Designing a minibinder against L-rhamnose mutarotase

The target was L-rhamnose mutarotase from Christensenellaceae bacterium, or possibly one domain of it.

Target sequence: MKKRYCFVIEINEDQMEDYVALHKNPWPETLKGLKDAGADELVIYRYKNFSILFYECEDINKVYKLWGANETCPKWNERLKNAYKISPKIDGSGDVETLEKIFDLNQQLAGKLEPY

Starting binder sequence: NEALIPLENAKKQLKNESEEIKDYVEDAIEVVKSGDKDAAKEFAKSAKKFIEKLKEEGEADWLIQMLAFLGTIVVKELDPEGDIDFNYDLNLIQ

Co-folded model of the target and the binder:
Amino acid sequence: MKKRYCFVIEINEDQMEDYVALHKNPWPETLKGLKDAGADELVIYRYKNFSILFYECEDINKVYKLWGANETCPKWNERLKNAYKISPKIDGSGDVETLEKIFDLNQQLAGKLEPY
Amino acid sequence: NEALIPLENAKKQLKNESEEIKDYVEDAIEVVKSGDKDAAKEFAKSAKKFIEKLKEEGEADWLIQMLAFLGTIVVKELDPEGDIDFNYDLNLIQ
Repeated sequence: MKKRYCFVIEINEDQMEDYVALHKNPWPETLKGLKDAGADELVIYRYKNFSILFYECEDINKVYKLWGANETCPKWNERLKNAYKISPKIDGSGDVETLEKIFDLNQQLAGKLEPY
Repeated sequence: NEALIPLENAKKQLKNESEEIKDYVEDAIEVVKSGDKDAAKEFAKSAKKFIEKLKEEGEADWLIQMLAFLGTIVVKELDPEGDIDFNYDLNLIQ
């Protein structure tokens, strides 16, 4: 069953334009690696110096275990090493810190809001 | 064991690296297959030494991060209580 997750990261002000430019023209292997890891959707919005990431996938912890074990991931992180000011902790521990979902139209029409 | 999938994928991606790096990945796979927490403890000790050696030798940061991440998968799989000391600052977010 597809679930929805949201992350927020703060990007250093002097890195934000580079961050945005990279995401508008990303490496093909990053796109393939995320898709192969099980990201059914990943959509990223910018608000000021914040990056807001929406995932749809069956299991975000599995996505990050597979993505983190893809060599493209650490190379991508190296490319962006100076970008992150504040980010959620994602270290392969199996727990991924996401924002709390507080509304889901279709789940609530079906009778119950689920945490994802 | 679902921890084996990312390790087997890493083995394929790192097949052209040095014998020491390929051996590290093979050891990680065998430890997970064993299900043996004592084997995970020994692996963690040797992994920390290997990673430190690679840092001192100037190995690429992406590879060091990848090897640390693979070690974290092994330790978290076999030591959910957190008794084994294997901690690296990893950032996998986009």

Nothing was measured at the bench, so all structures and effects on binding described here are computed predictions.

Round 1. F69Y/L70I came out far behind the starting design in the prediction, so that design remained the parent sequence. In the binder's fourth helix, Phe69 had rested against the target's Lys65, Gly68, Ala69, Asp91 and Gly92, and Leu70 against target Ala69. The variant could not be placed reliably. A close fit may have left little room for an added hydroxyl or a β-branched side chain, but either swap could have been responsible.

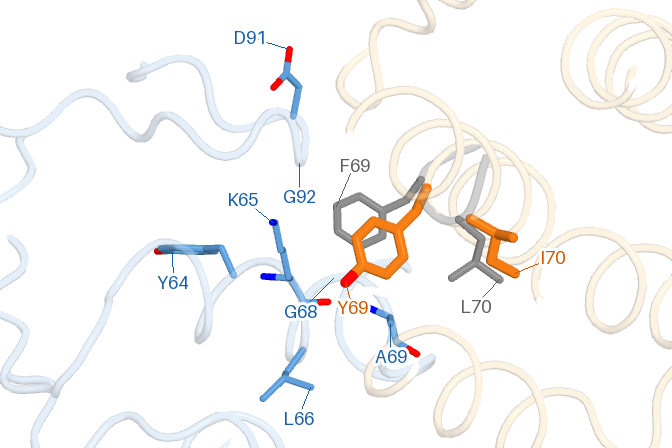
Close-up of F69Y/L70I near target Lys65, Gly68, Ala69, Asp91 and Gly92, with old side chains gray, new ones orange and target residues blue. Only one of the repeated predictions is pictured each time, with dashes for its possible hydrogen bonds; the text counts only contacts that most of the models share.

Round 2. P6V/Q65I was a much poorer predicted binder and was dropped. Pro6, in the binder's first helix, had touched target Leu66, while Gln65, in the fourth, had met target Pro74. No dependable complex emerged. Both replacements were β-branched, a shape that helices accommodate less readily, though the contacts did not reveal the cause.

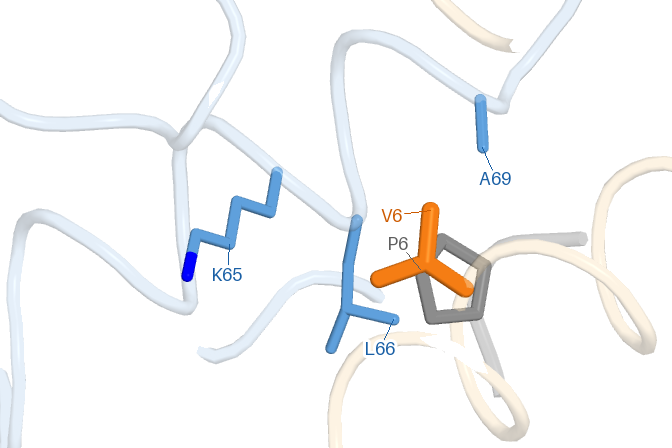
Close-up of P6V with target Lys65, Leu66 and Ala69.

Round 3. With N91L/Q94D, predicted binding was far weaker, and the parent sequence stayed. Both positions lay in the binder's C-terminal tail. The backbone of Asn91 had hydrogen-bonded to target Asn77. Gln94 had bonded to target Tyr19, His23 and Tyr84 through its backbone and to Tyr55 and Tyr64 through its side chain, while touching Leu34. The variant's position was uncertain. Burying an aspartate near Leu34 was plausibly costly, although N91L may also have contributed.

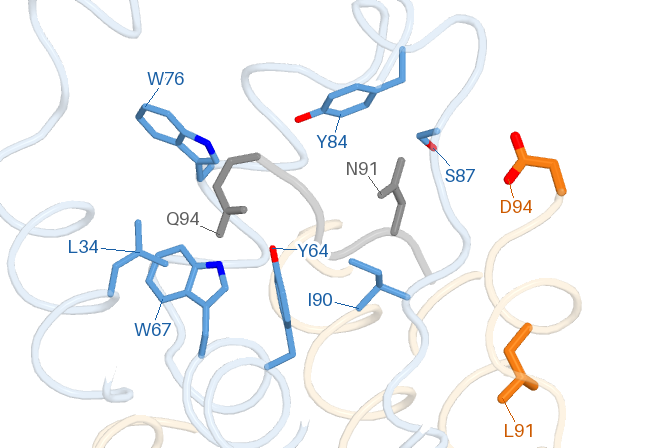
Close-up of N91L/Q94D with target Leu34, Tyr64, Trp67, Trp76 and Tyr84.

Round 4. I5S/T72Y left predicted binding about the same and was not kept. In the first helix, Ser5 retained only a trace of Ile5's contact with target Leu66. In the fourth, Tyr72 reached target Ile90, whereas Thr72 had only grazed Asp91 and Gly92. Binder Leu90 also gained contact and a backbone hydrogen bond with target Ile90, while binder Lys76 lost target Ser93. Gains and losses may have cancelled.

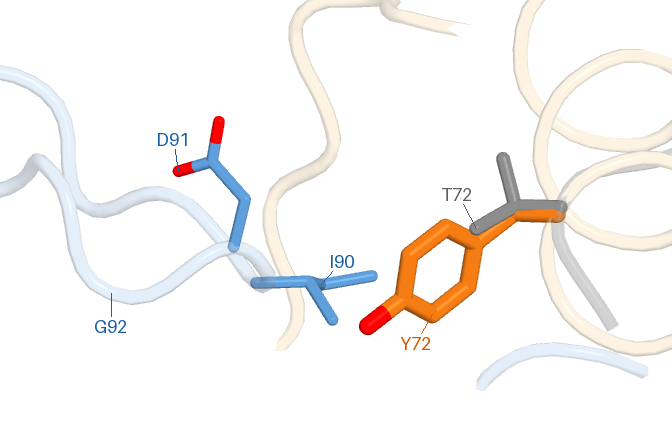
Close-up of T72Y with target Ile90, Asp91 and Gly92.

Round 5. Q13D underperformed badly in silico and was discarded. From the first helix, Gln13 had lain against target Asn70 and Glu71 and hydrogen-bonded to the Glu71 backbone. The variant had no credible placement. Aspartate is shorter, lacks glutamine's amide donor and would bring a negative charge near Glu71, any of which could have undermined this attachment.

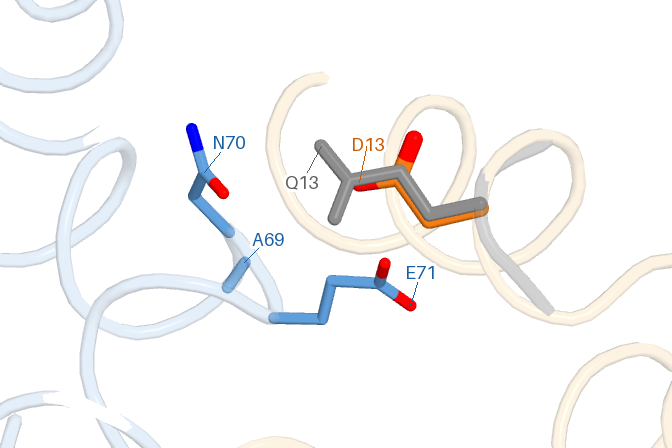
Close-up of Q13D with target Ala69, Asn70 and Glu71.

Round 6. K76T was roughly level with the parent sequence in the prediction and was not adopted. Lys76, in the fourth helix, had touched target Ser93, but the shorter threonine made no consistent contact. That contact therefore appeared to contribute little.

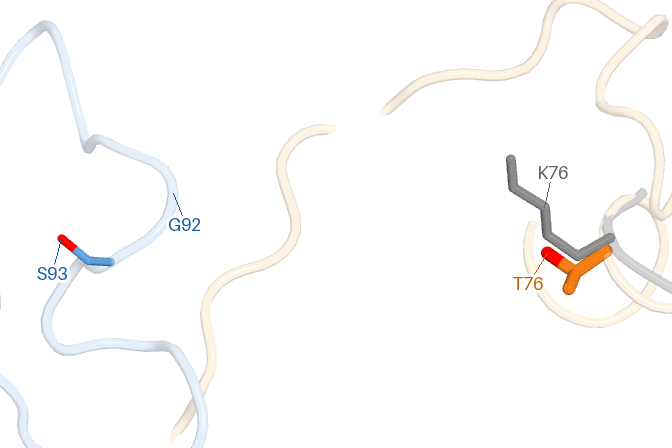
Close-up of K76T with target Gly92 and Ser93.

Round 7. Q94V came out ahead in the prediction and became the parent sequence. At the tip of the tail, valine gave up glutamine's hydrogen bonds to target Tyr55 and Tyr64. It kept a backbone bond to His23 and the contact with Leu34, and newly nestled against Leu42, Trp67 and Trp76. This pocket of leucines and tryptophans seemed better served by a compact hydrophobic group than by a polar amide.

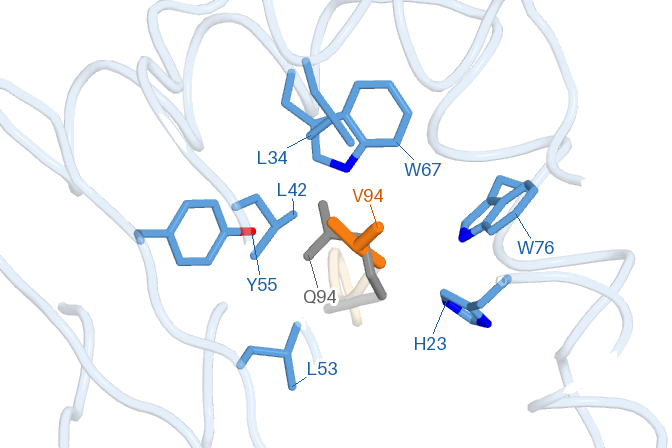
Close-up of Q94V with target His23, Leu34, Leu42, Tyr55, Trp67 and Trp76.

Round 8. L14A was predicted to diminish binding and was set aside. Leu14, in the first helix, had only brushed target Glu71, and alanine made no lasting contact. Elsewhere, binder Leu70 lost target Ala69, while binder Pro6, Gln13 and Met66 picked up contacts with target Lys65, Ala69 and Asn70, respectively. Leucine may have mattered mainly by bracing the binder's helices, since its direct role was so small.

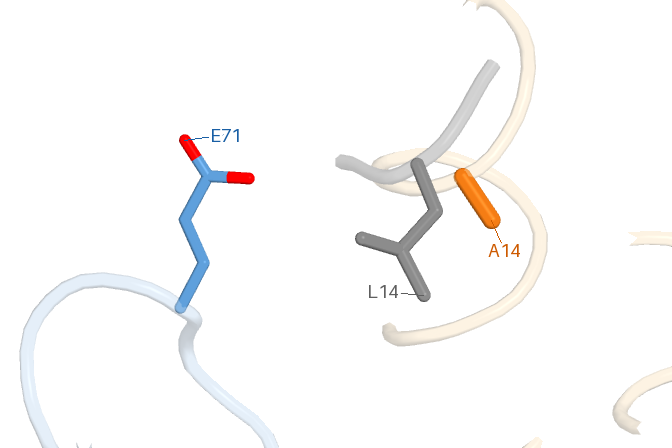
Close-up of L14A with target Glu71.

Round 9. Q13S/N91I was a poorer predicted binder, so the parent sequence stood. Ser13 only just reached target Glu71, losing glutamine's hydrogen bond and its contact with Asn70. In the tail, Ile91 preserved the backbone bond to target Asn77 and added nonpolar contact with it. Shortening residue 13 looked the likelier cause, in keeping with Q13D, but the pairing left this unproven.

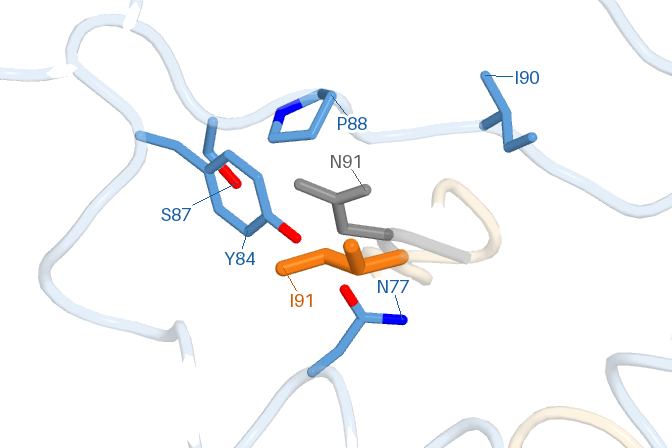
Close-up of N91I with target Asn77, Tyr84, Ser87, Pro88 and Ile90.

Round 10. D61N/I93G outperformed the parent sequence in silico, and both swaps were carried forward. Asp61, in the fourth helix, had sat near the like charge of target Glu78, whereas neutral Asn61 merely skimmed it. In the tail, Gly93 surrendered isoleucine's contacts with target Ile9, Tyr84 and Ile90 but formed backbone hydrogen bonds to Trp67 and Asn77. Binder Asn91 also gained contact with target Tyr84. Reduced repulsion, a more closely seated tail, or both could have explained the gain.

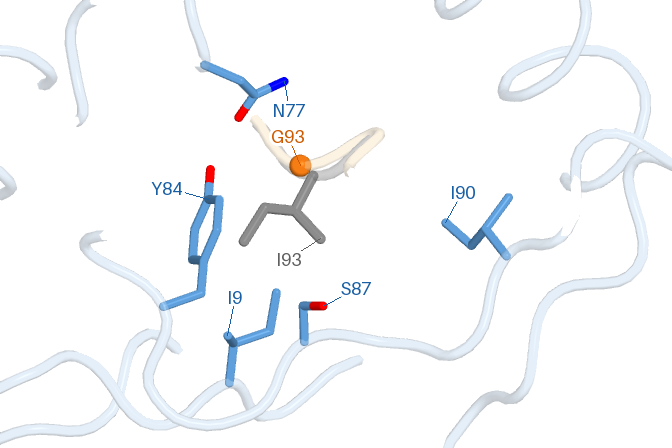
Close-up of I93G with target Ile9, Asn77, Tyr84, Ser87 and Ile90.

Round 11. For E2V/V94L, predicted binding was weaker, and neither swap was retained. Residue 2, in the first helix, stayed at the fringe of target Lys62. Leu94 still met target Leu34 and Trp67, and reached Leu53 and Trp76 while losing Leu42. Its backbone bond to Tyr84 gave way to one with Trp76, and binder Leu92 and Gly93 lost their backbone bonds to target Trp67. The larger side chain may have shifted the tail, although an effect of E2V could not be excluded.

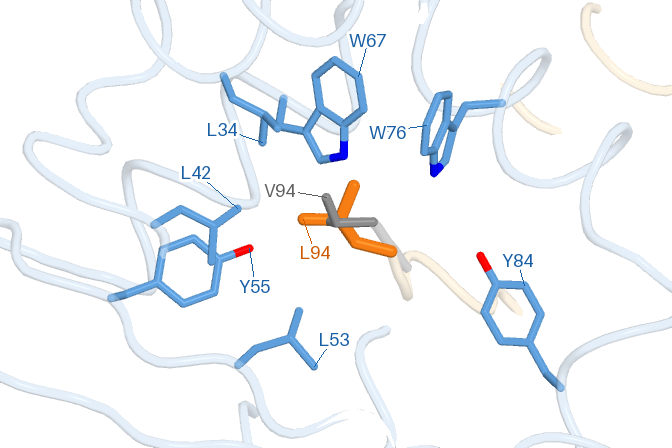
Close-up of V94L with target Leu34, Leu42, Leu53, Trp67, Trp76 and Tyr84.

Round 12. W62L/L92A fell far behind in the prediction and was dropped. Trp62, in the fourth helix, had covered target Glu71, Pro74 and Lys75. Leu92, in the tail, had fitted against target Tyr64 and Ile90, with a backbone bond to Trp67. The model found no convincing arrangement for the variant. Shrinking both side chains probably removed too much buried surface, but their separate shares were unknown.

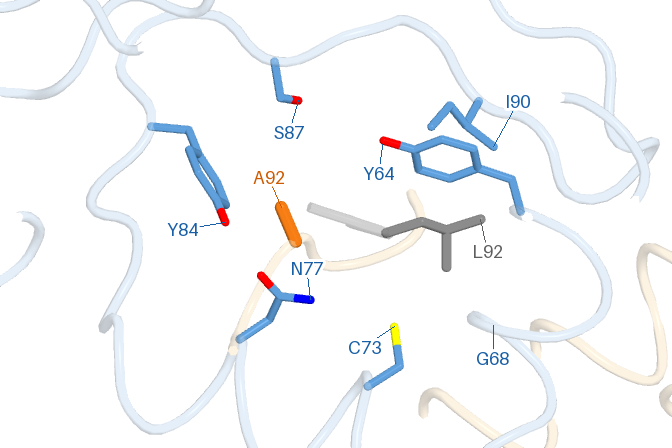
Close-up of L92A with target Tyr64, Gly68, Cys73, Asn77 and Ile90.

Round 13. G93A made no appreciable difference to predicted binding, so glycine stayed. Alanine kept the tail's backbone bond to target Asn77, lost the one to Trp67 and set its methyl against Tyr84. Binder Trp62 also gained a backbone bond to target Glu78. Glycine's special flexibility thus seemed dispensable, at least when the replacement was small.

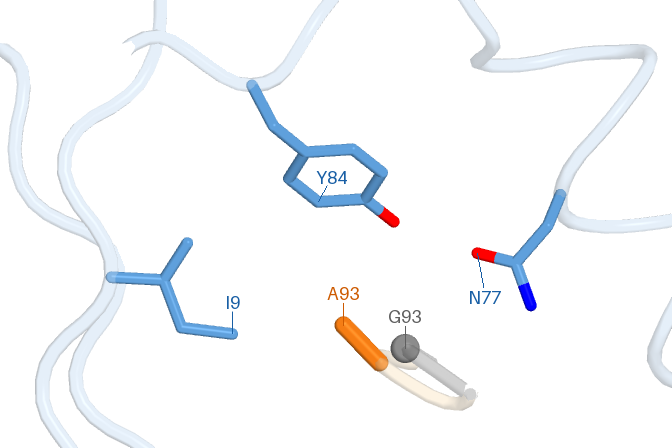
Close-up of G93A with target Ile9, Asn77 and Tyr84.

Round 14. L92E underperformed in silico and was not kept. Glutamate still touched target Ile90 but lost leucine's contact with Tyr64 and its backbone bond to Trp67. The neighboring tail loosened too, as binder Asn91 lost its hold on target Asn77 and Tyr84, and Gly93 its bond to Trp67. New contacts from binder Met66, Phe69 and Val94 did not compensate. A carboxylate appeared ill suited to this largely nonpolar site.

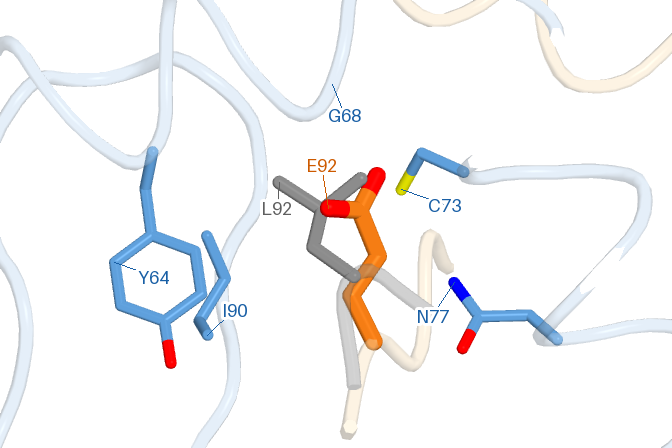
Close-up of L92E with target Tyr64, Gly68, Cys73, Asn77 and Ile90.

Round 15. A10G was predicted to diminish binding sharply, and the parent sequence was unchanged. Ala10, in the first helix, had made only glancing contact with target Ala69, yet the variant could not be positioned with any certainty. That contact hardly explained so large an effect. Glycine may instead have destabilized the helix that presented binder Pro6 and Gln13.

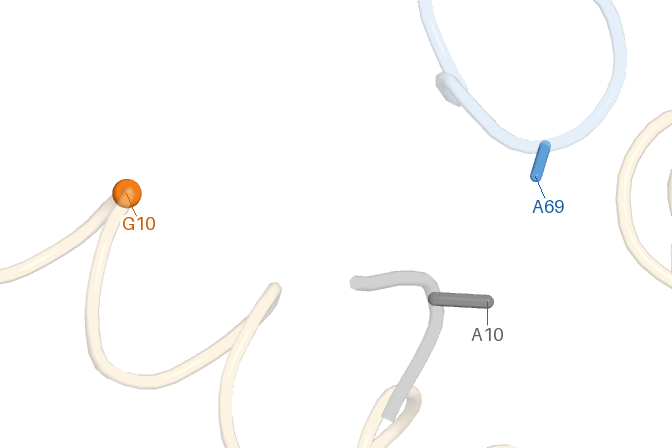
Close-up of A10G with target Ala69.

Round 16. N61L/G93H came out behind in the prediction and was discarded. Leu61, like asparagine, scarcely reached target Glu78. His93 kept the backbone bond to target Asn77, lost that to Trp67 and pressed against Ile9, Tyr84, Pro88 and Ile90, much as the original isoleucine had. Farther away, binder Gln13 lost close contact with target Glu71, and Leu70 with Ala69. Since alanine had shed the Trp67 bond without penalty, histidine's bulk or the accompanying Leu61 was a likelier cause.

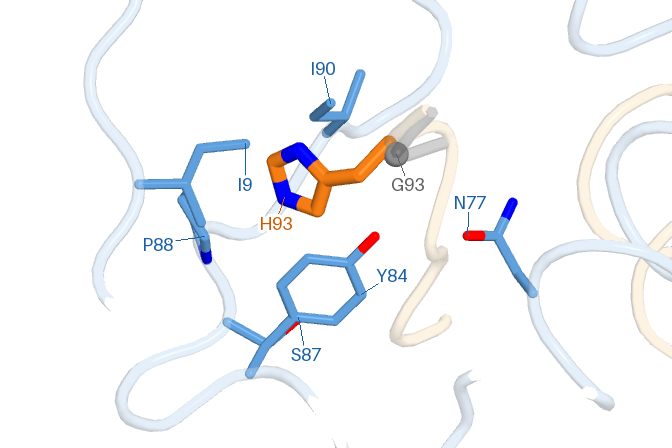
Close-up of G93H with target Ile9, Asn77, Tyr84, Pro88 and Ile90.

Round 17. V94K was a poorer predicted binder, and valine was retained. Valine had sat among target Leu34, Leu42 and Trp67, with backbone bonds to Tyr19, His23 and Tyr84. Lysine lost all of these and only grazed Ser87. Binder Asn91 also lost target Tyr84, and binder Leu92 lost Tyr64 and Trp67. The long, charged side chain apparently could not be buried in the pocket, drawing the end of the tail away.

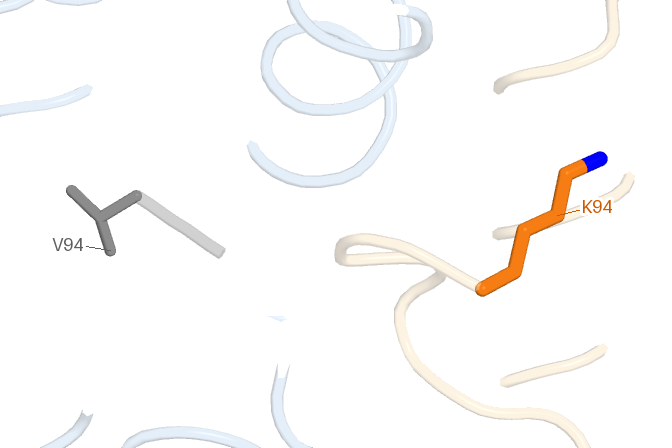
Close-up of V94K, with no target residue near enough to be drawn.

Round 18. M66L/L90F was predicted to boost binding and became the parent sequence. In the fourth helix, Leu66 kept methionine's contacts with target Ala69 and Glu71 but not Asn70. In the tail, Phe90 lightly touched target Pro88, where leucine had made no persistent contact. Binder Gln13 gained a hydrogen bond to target Asn70, and binder Gln65 settled against target Pro74. The less flexible leucine may have helped seat the helices, but neither swap could be credited alone.

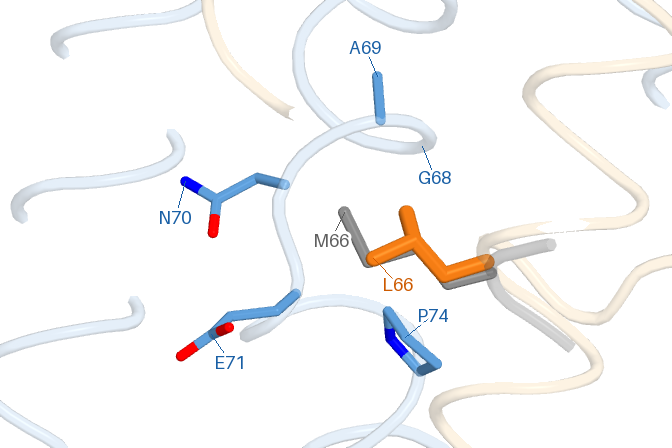
Close-up of M66L with target Gly68, Ala69, Asn70, Glu71 and Pro74.

The best design overall carried D61N/M66L/L90F/I93G/Q94V. It was a far better predicted binder than the starting design, and its interface was modelled with confidence.

Final binder sequence: NEALIPLENAKKQLKNESEEIKDYVEDAIEVVKSGDKDAAKEFAKSAKKFIEKLKEEGEANWLIQLLAFLGTIVVKELDPEGDIDFNYDFNLGV

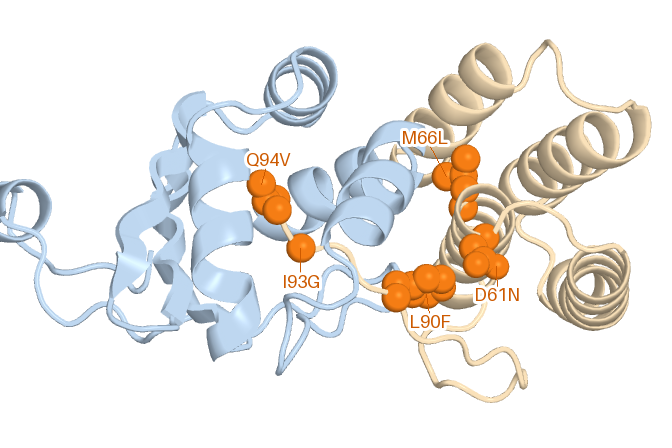
The whole final complex, with the target pale blue, the binder pale orange and side chains that differ from the start shown as orange spheres.

Against this target, the predictions favored a closely seated C-terminal tail, with backbone hydrogen bonds to target Tyr19, His23, Trp67, Asn77 and Tyr84. Binder position 94 did best with compact, hydrophobic valine among target Leu34, Leu42 and Trp67. Position 93 suited glycine or alanine, and position 92 suited leucine against target Tyr64 and Ile90.

The binder's first and fourth helices carried the rest of the interface, mainly across the target's stretch from Lys65 to Lys75. The predictions favored glutamine at binder position 13, long enough to hydrogen-bond to target Asn70 and Glu71, with Ala10 and Leu14 preserved nearby. Aromatic Trp62 and Phe69, nonpolar Pro6, Leu66 and Leu70, neutral Asn61 near target Glu78, and Phe90 in the tail also belonged to the favored design, though these were only tested in pairs. Binder Lys76 formed a salt bridge with target Asp91 in the final model, but had been replaceable earlier.

The predictions argued against lysine at binder position 94, glutamate at 92, aspartate at 13, glycine at 10 and alanine at 14. Less certainly, because the evidence came from paired swaps, they disfavored aspartate or leucine at 94, bulk at 93, and smaller side chains at 62 and 92.